Researcher: The target is UPF0102 protein G4N92_00195 from Anaerolineae, or possibly one domain of it, and the binder is a 71-residue minibinder.

Target: MTKANKNLGKWGERQAAQYLIRAGIEIIEHNYYTPHGEIDLIGREEQQLIFFEVKTRTGSAFGNPEEAVTPKKKQHLINSALFYLQEHCENEPDWRIDVIAIKRKANQELEILWFKNAIEY

Starting binder: QRRLTSQEVLEKLRERLIRKGIPGAAYVYSVLAAAVRYGGSPKTLKWLYRTLVPDDEDFESDAADFDDDDQ

Folding the sequences together gives this model.
């Protein structure tokens, strides 16, 4: 991962957090590391925990974020979410995994897409 | 030296919001408090503050010892 790509990802995570907070999500953690991988953001909507994968792109190419998540990556996210739940929750709450796709357009406008429940099982 | 708990960091950030006269301080505090209520770490509180109050230029140096002993 290049230094420029790492900085873009960190910027994207901040943009996602601001967007989610304005949408009423309570942000709990960021960059949560587990033996199975990193969870970009963890939030709460009412009684439901939400684990967020944030994907950031520049330029005109913008595919469906859930289609870009490989089966191996999906399993790592599920296992990481389960690790968090085991560490922090006595009784498993309702939970889901969402994808936030952020694109910075050539005119510097942001396009933010929120794919709810994008990773199942 | 003892590491600060998330609640202790929250109180320090609250005092800073008041001292600096940050616009929207109540809103910023509510976001930080929610994070603490649900088990958020000192690292995440610091990160949320920077995300919500980017114009507080002295924050990084003033808050350097809040949470970095874990790294």
């Amino acid at each position: 991962m290049t230094k420029a790509n790492k900085n873009l990802g960190k910027w994207g995570e901040r943009q996602a957090a601001q967007y989610l907070i304005r949408a009423g999500i309570e942000i709990i953690e960021h960059n949560y590391y587990t033996p199975h991988g990193e969870i970009d953001l963890i939030g709460r909507e009412e009684q439901q925990l939400i684990f967020f994968e944030v994907k950031t792109r520049t330029g005109s190419a913008f595919g469906n974020p859930e289609e870009a998540v490989t089966p191996k990556k999906k399993q790592h996210l599920i296992n990481s979410a389960l690790f968090y739940l085991q560490e922090h929750c006595e009784n498993e709450p309702d939970w889901r995994i969402d994808v936030i796709a952020i694109k910075r357009k050539a005119n510097q406008e942001l396009e933010i897409l929120w794919f709810k429940n994008a990773i199942e099982y | 030296q003892r590491r600060l708990t998330s609640q202790e960091v929250l109180e320090k950030l609250r005092e800073r919001l008041i001292r600096k006269g940050i616009p929207g301080a109540a809103y910023v505090y509510s976001v930080l408090a929610a994070a603490v209520r649900y088990g958020g770490s000192p690292k995440t509180l610091k990160w949320l503050y920077r995300t919500l109050v980017p114009d507080d230029e002295d924050f990084e140096s003033d808050a350097a010892d809040f949470d970095d002993d874990d790294q």

Where do they meet?

Modeller: The site spans a target helix bearing Glu13, Arg14, Ala17, Gln18 and Ile21, and strands bearing Glu26 through His30, Leu41 and Arg44. The binder faces it with helices 2 and 3 and their connecting loop. All structures and binding effects here are predictions, with no binder made or tested.

Researcher: What does W47F/T51V do in helix 3?

Modeller: Predicted affinity rises sharply, making this the parent sequence. Phe47, like tryptophan, nestles among target Glu13, Arg14, Ala17, His30 and Leu41. Val51 loses the backbone hydrogen bond to target Gln18 but packs against Arg14, Ala17 and Gln18, which may suit a nonpolar side chain. Binder Leu52 also reaches target Ile21, and binder Arg50 no longer crowds the like-charged target Arg14.

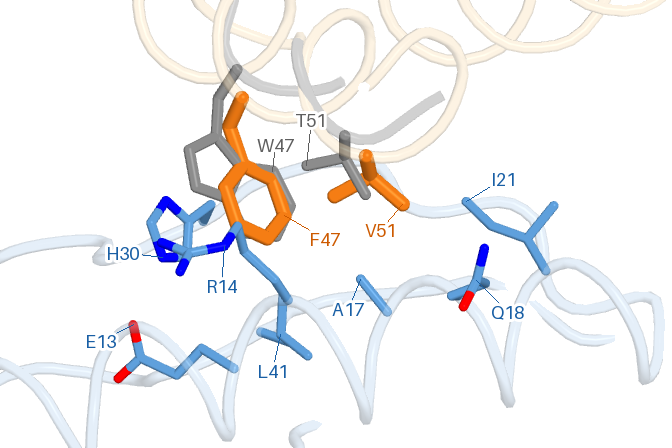
W47F/T51V near target Arg14, Ala17 and His30, with old side chains gray, new ones orange and target residues blue. In every panel, a dashed line is a polar contact in that particular model; the discussion ignores those that don't recur across predictions.

Researcher: And R37D/Y38F/G40A/F47H?

Modeller: It is predicted to bind far worse, with no reliable placement. Aspartate puts a negative charge where Arg37 forms a salt bridge with target Glu26, a plausible cause among the four changes.

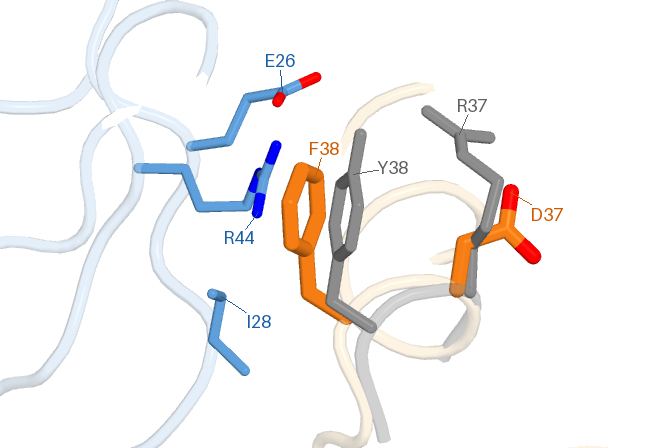
R37D and Y38F overlaid on the parent's pose, with target Glu26, Ile28 and Arg44.

Researcher: What about S41D/V51R?

Modeller: Predicted affinity falls steeply, and the pose is uncertain. Loop residue Ser41 hydrogen-bonds to target Glu29, which could repel aspartate, while Arg51 would bring positive charge toward target Arg14.

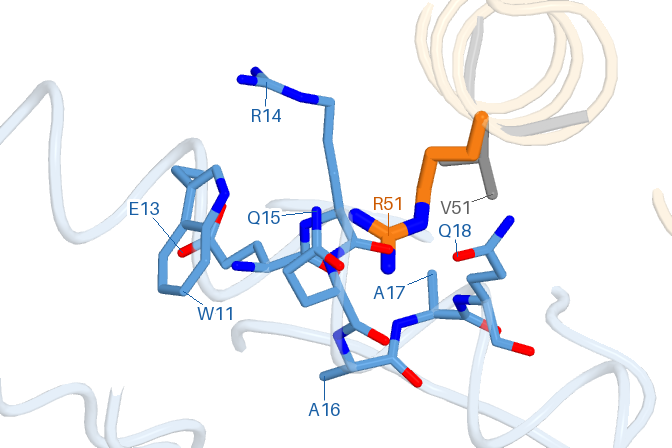
V51R on the parent's pose, beside target Arg14, Ala17 and Gln18.

Researcher: How does F47W/L52V fare?

Modeller: It comes out ahead in the prediction and becomes the parent sequence. Trp47 meets the same target residues as phenylalanine, perhaps filling the space more fully. Val52 only grazes target Ile21, where leucine packs, and binder Val51 gains a backbone hydrogen bond to target Gln18. Either mutation could be responsible.

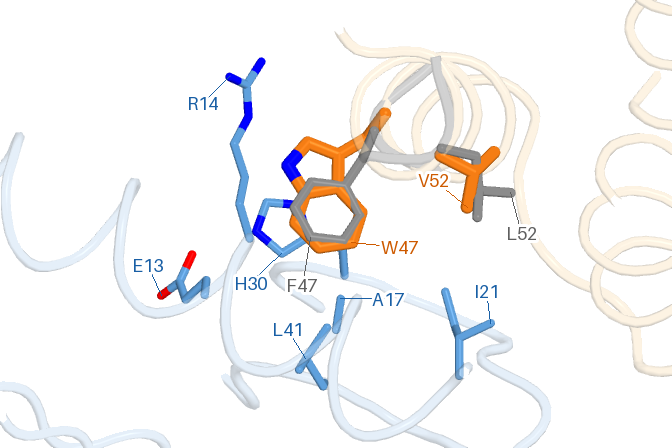
F47W/L52V with target Arg14, Ile21 and His30.

Researcher: Next is R37S/L48T/V51T/V52Y.

Modeller: That set is predicted to diminish binding greatly, leaving no trustworthy pose. Serine cannot form Arg37's salt bridge, and threonines add polarity where Leu48 meets target Ile27 and Val51 meets target Ala17.

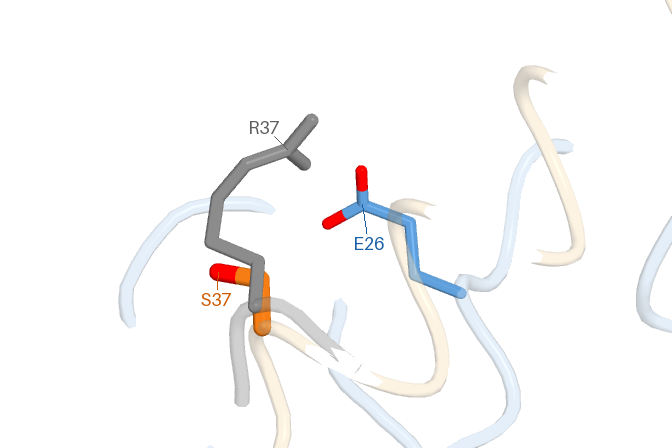
R37S superposed on the parent's pose, near target Glu26.

Researcher: What happens with R50I/E60R?

Modeller: It falls far behind in the prediction. Position 50 has no lasting target contact before or after. Glu60, in helix 4, has none either, but Arg60 approaches target Arg14, suggesting charge repulsion.

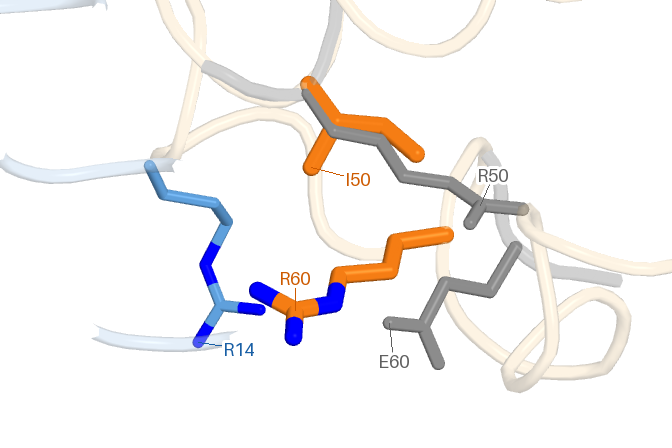
R50I/E60R with target Arg14.

Researcher: And Y38I/G40V?

Modeller: Predicted affinity falls a long way, with no dependable pose. Tyr38, in helix 2, lies against target Ile28 and Arg44, and isoleucine may not replace its flat ring. Valine could also strain the loop where Gly40 brushes target Ile28 and Glu29.

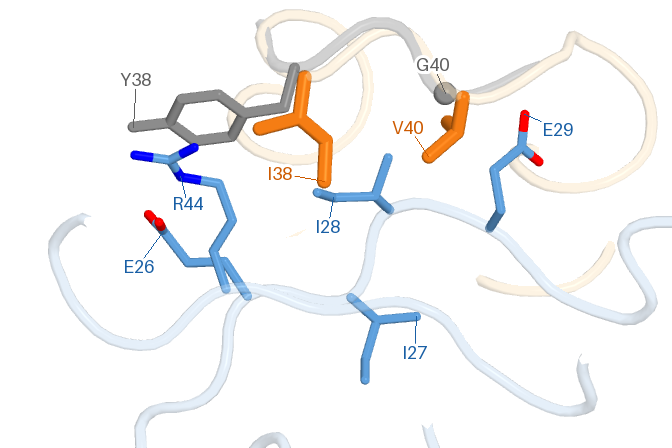
Y38I/G40V on the parent's pose, with target Ile28, Glu29 and Arg44.

Researcher: What does Y27F/Y38F give?

Modeller: Predicted affinity is essentially unchanged, so the parent sequence stays. Phe27 packs against target Ile21, which tyrosine only skims. Phe38 keeps the contacts with target Ile28 and Arg44, suggesting that Tyr38's hydroxyl is dispensable.

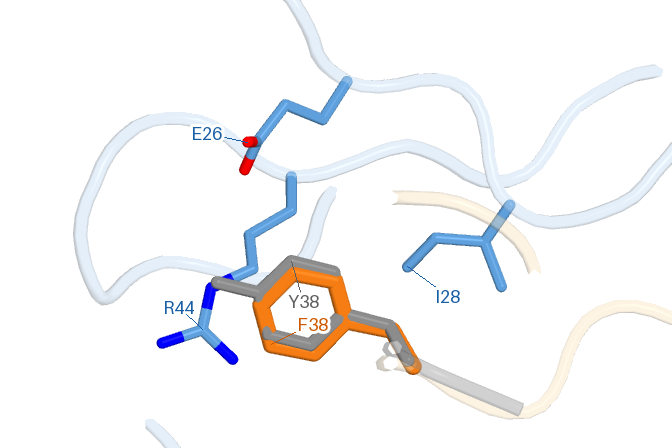
Y38F beside target Glu26, Ile28 and Arg44.

Researcher: How about Y38L/E60D?

Modeller: This step is predicted to bind much worse, with no clear placement. Glu60 has no stable target contact to lose, so suspicion falls on losing the ring against target Ile28 and Arg44.

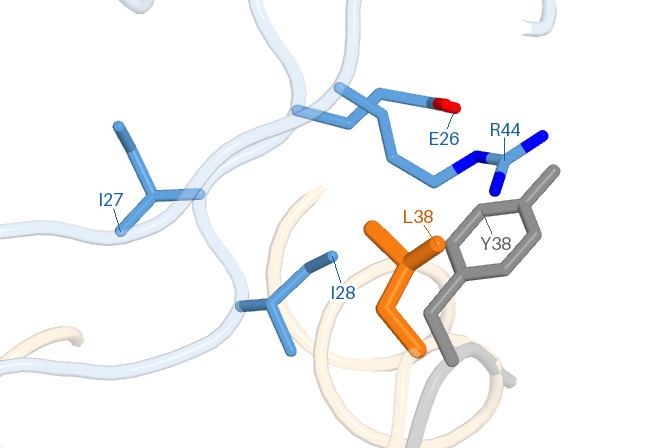
Y38L overlaid on the parent's pose, near target Ile28 and Arg44.

Researcher: And G40P/K43R/L48W/R50L?

Modeller: It comes out far behind in the prediction, its pose unresolved. Proline restricts the loop, arginine may disturb Lys43's hydrogen bond to the target His30 backbone, and tryptophan may be too bulky against target Ile27.

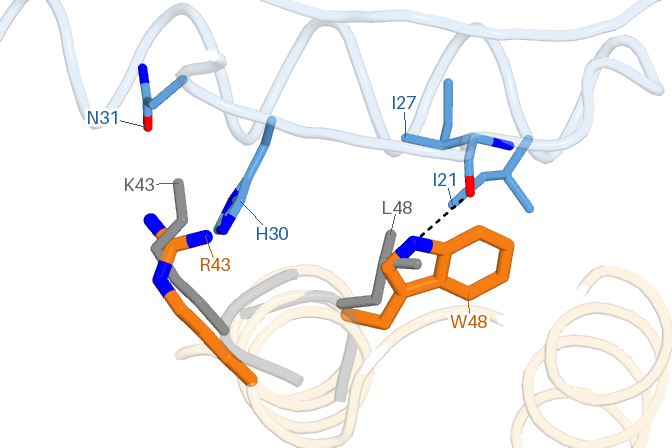
L48W and K43R with target Ile21, Ile27 and His30.

Researcher: What comes of Y38I/K43Y?

Modeller: The pair is predicted to diminish binding severely, and no convincing pose emerges. It removes both the ring against target Ile28 and the lysine bonding to target His30, so the blame cannot be divided.

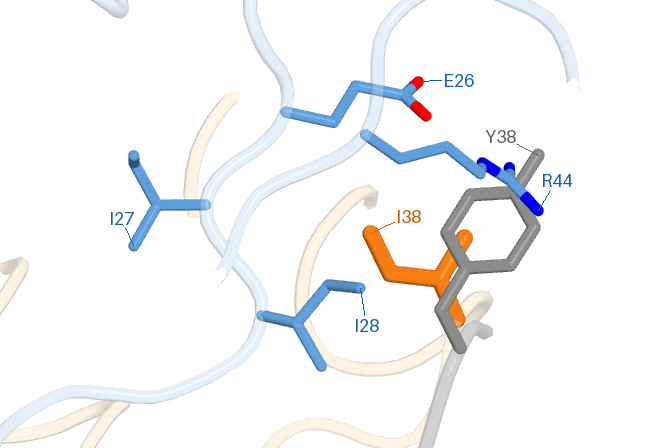
Y38I beside target Ile28 and Arg44.

Researcher: And A34H/V51E?

Modeller: Predicted affinity falls heavily, without a reliable pose. Ala34, in helix 2, sits against target Glu26, perhaps leaving little room for histidine. Glu51 would push a charge against nonpolar target Ala17.

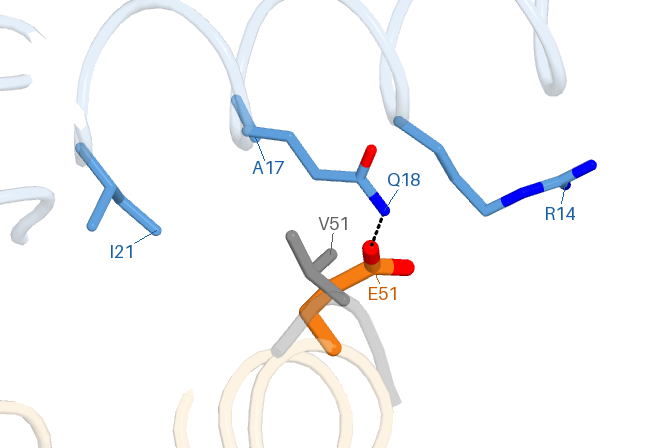
V51E with target Arg14, Ala17 and Gln18.

Researcher: What about V31T/L48I/V51L/E60A?

Modeller: It is predicted to bind far worse, in a different pose. Thr31 keeps valine's contact with target Ile21, adds Arg22 and hydrogen-bonds to Gln18. Ile48 moves from target Ile27 to Ile21, and Leu51 leaves target Arg14 and Gln18 to rest on Ala17 and His30. Side-chain shape seems to matter even among hydrophobic residues.

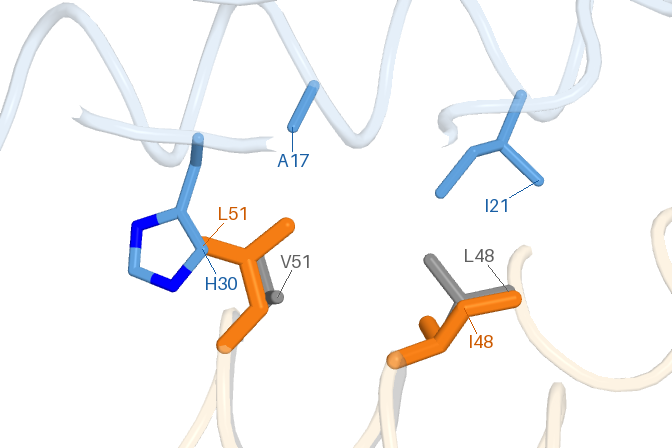
V51L and L48I, with the old binder laid onto the new pose, near target Ala17, Ile21 and His30.

Researcher: How does V51Y/E60D do?

Modeller: It lands well behind in the prediction, by a large margin and with no settled pose. Tyrosine is probably too big for valine's place against the target helix, though Asp60 may contribute.

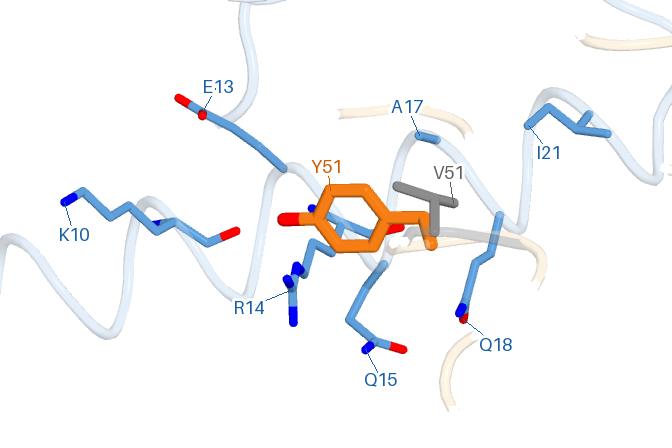
V51Y on the parent's pose, among target Arg14, Ala17 and Gln18.

Researcher: And Q7P/L17M/Y27E/D65P?

Modeller: These mutations are predicted to boost binding and are carried into the parent sequence. Glu27 gives up tyrosine's slight touch on target Ile21, and positions 7 and 17 in helix 1 and 65 in helix 4 make no lasting target contact either way. The contacts do not explain the gain.

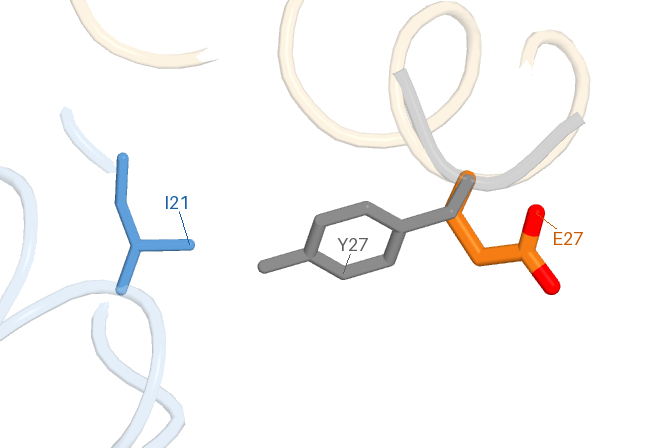
Y27E with target Ile21.

Researcher: What does Y38V/L48R do?

Modeller: Predicted affinity falls sharply, and the placement is unclear. Valine offers target Ile28 and Arg44 less surface than tyrosine, and arginine brings charge to leucine's hydrophobic contact with target Ile27.

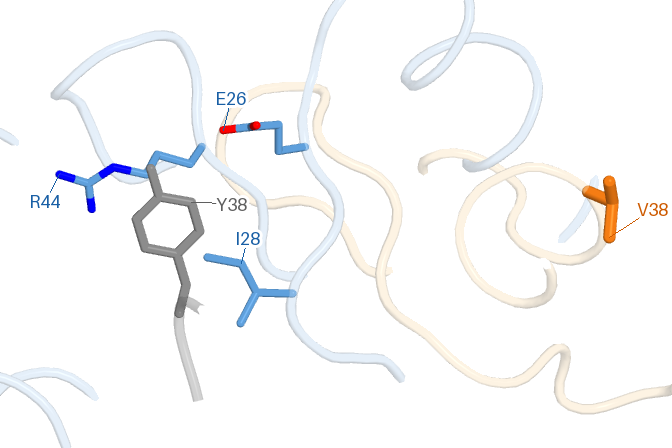
Y38V superposed on the parent's pose, with target Ile28 and Arg44.

Researcher: And R37K/W47H?

Modeller: It is predicted to bind much worse, with no credible pose. Lysine keeps the charge that pairs with target Glu26, so the likelier cause is histidine, smaller and more polar than tryptophan against target Ala17 and Leu41.

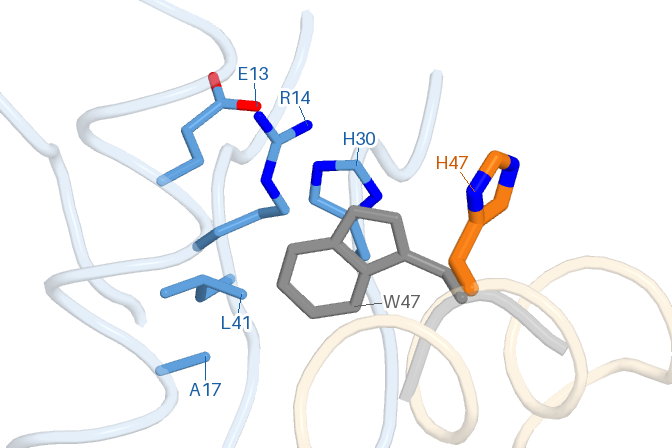
W47H on the parent's pose, among target Ala17, His30 and Leu41.

Researcher: What about W47T/V51D?

Modeller: Both together are predicted to diminish binding drastically, leaving the pose in doubt. Threonine would vacate much of Trp47's space by target His30 and Leu41, and aspartate puts charge into Val51's packing against target Arg14 and Gln18.

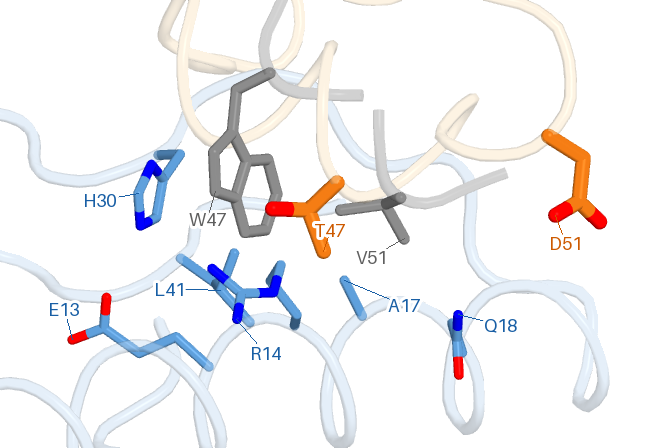
W47T/V51D overlaid on the parent's pose, with target Arg14, Gln18 and His30.

Researcher: Which design is best overall?

Modeller: The one carrying Q7P/L17M/Y27E/T51V/L52V/D65P, which has a confidently modelled interface and is predicted to bind far better than the start.

Final binder: QRRLTSPEVLEKLRERMIRKGIPGAAEVYSVLAAAVRYGGSPKTLKWLYRVVVPDDEDFESDAAPFDDDDQ

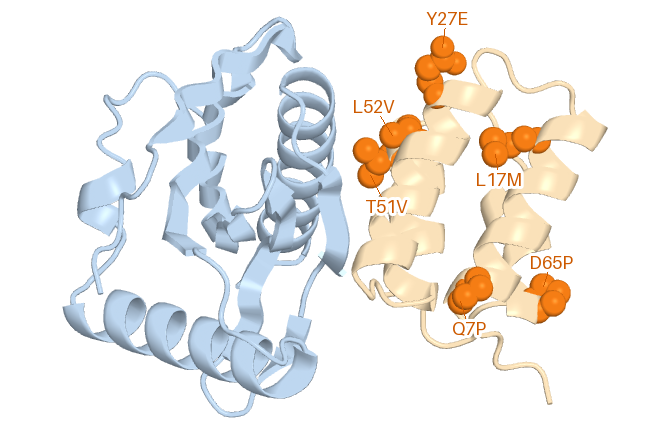
The final complex, with the target pale blue, the binder pale orange and side chains that differ from the start as orange spheres.

Researcher: So what does this target want?

Modeller: The predictions favor a large aromatic at binder position 47, against target Ala17, His30 and Leu41, and a compact nonpolar valine at 51, against target Arg14 and Gln18. Position 38 suits tyrosine or phenylalanine over target Ile28 and Arg44.

Around these, the favored design keeps binder Arg37 paired with target Glu26, and binder Ser41 and Thr44 hydrogen-bonded to target Glu29. Binder Val31, Ala34 and Leu48 pack against target Ile21, Glu26 and Ile27, respectively.

The predictions argue against aliphatic residues at binder position 38, smaller polar ones at 47, bulk or charge at 48 and 51, replacing binder Gly40, and added positive charge near target Arg14. Every step combines mutations, so each of these preferences is an inference.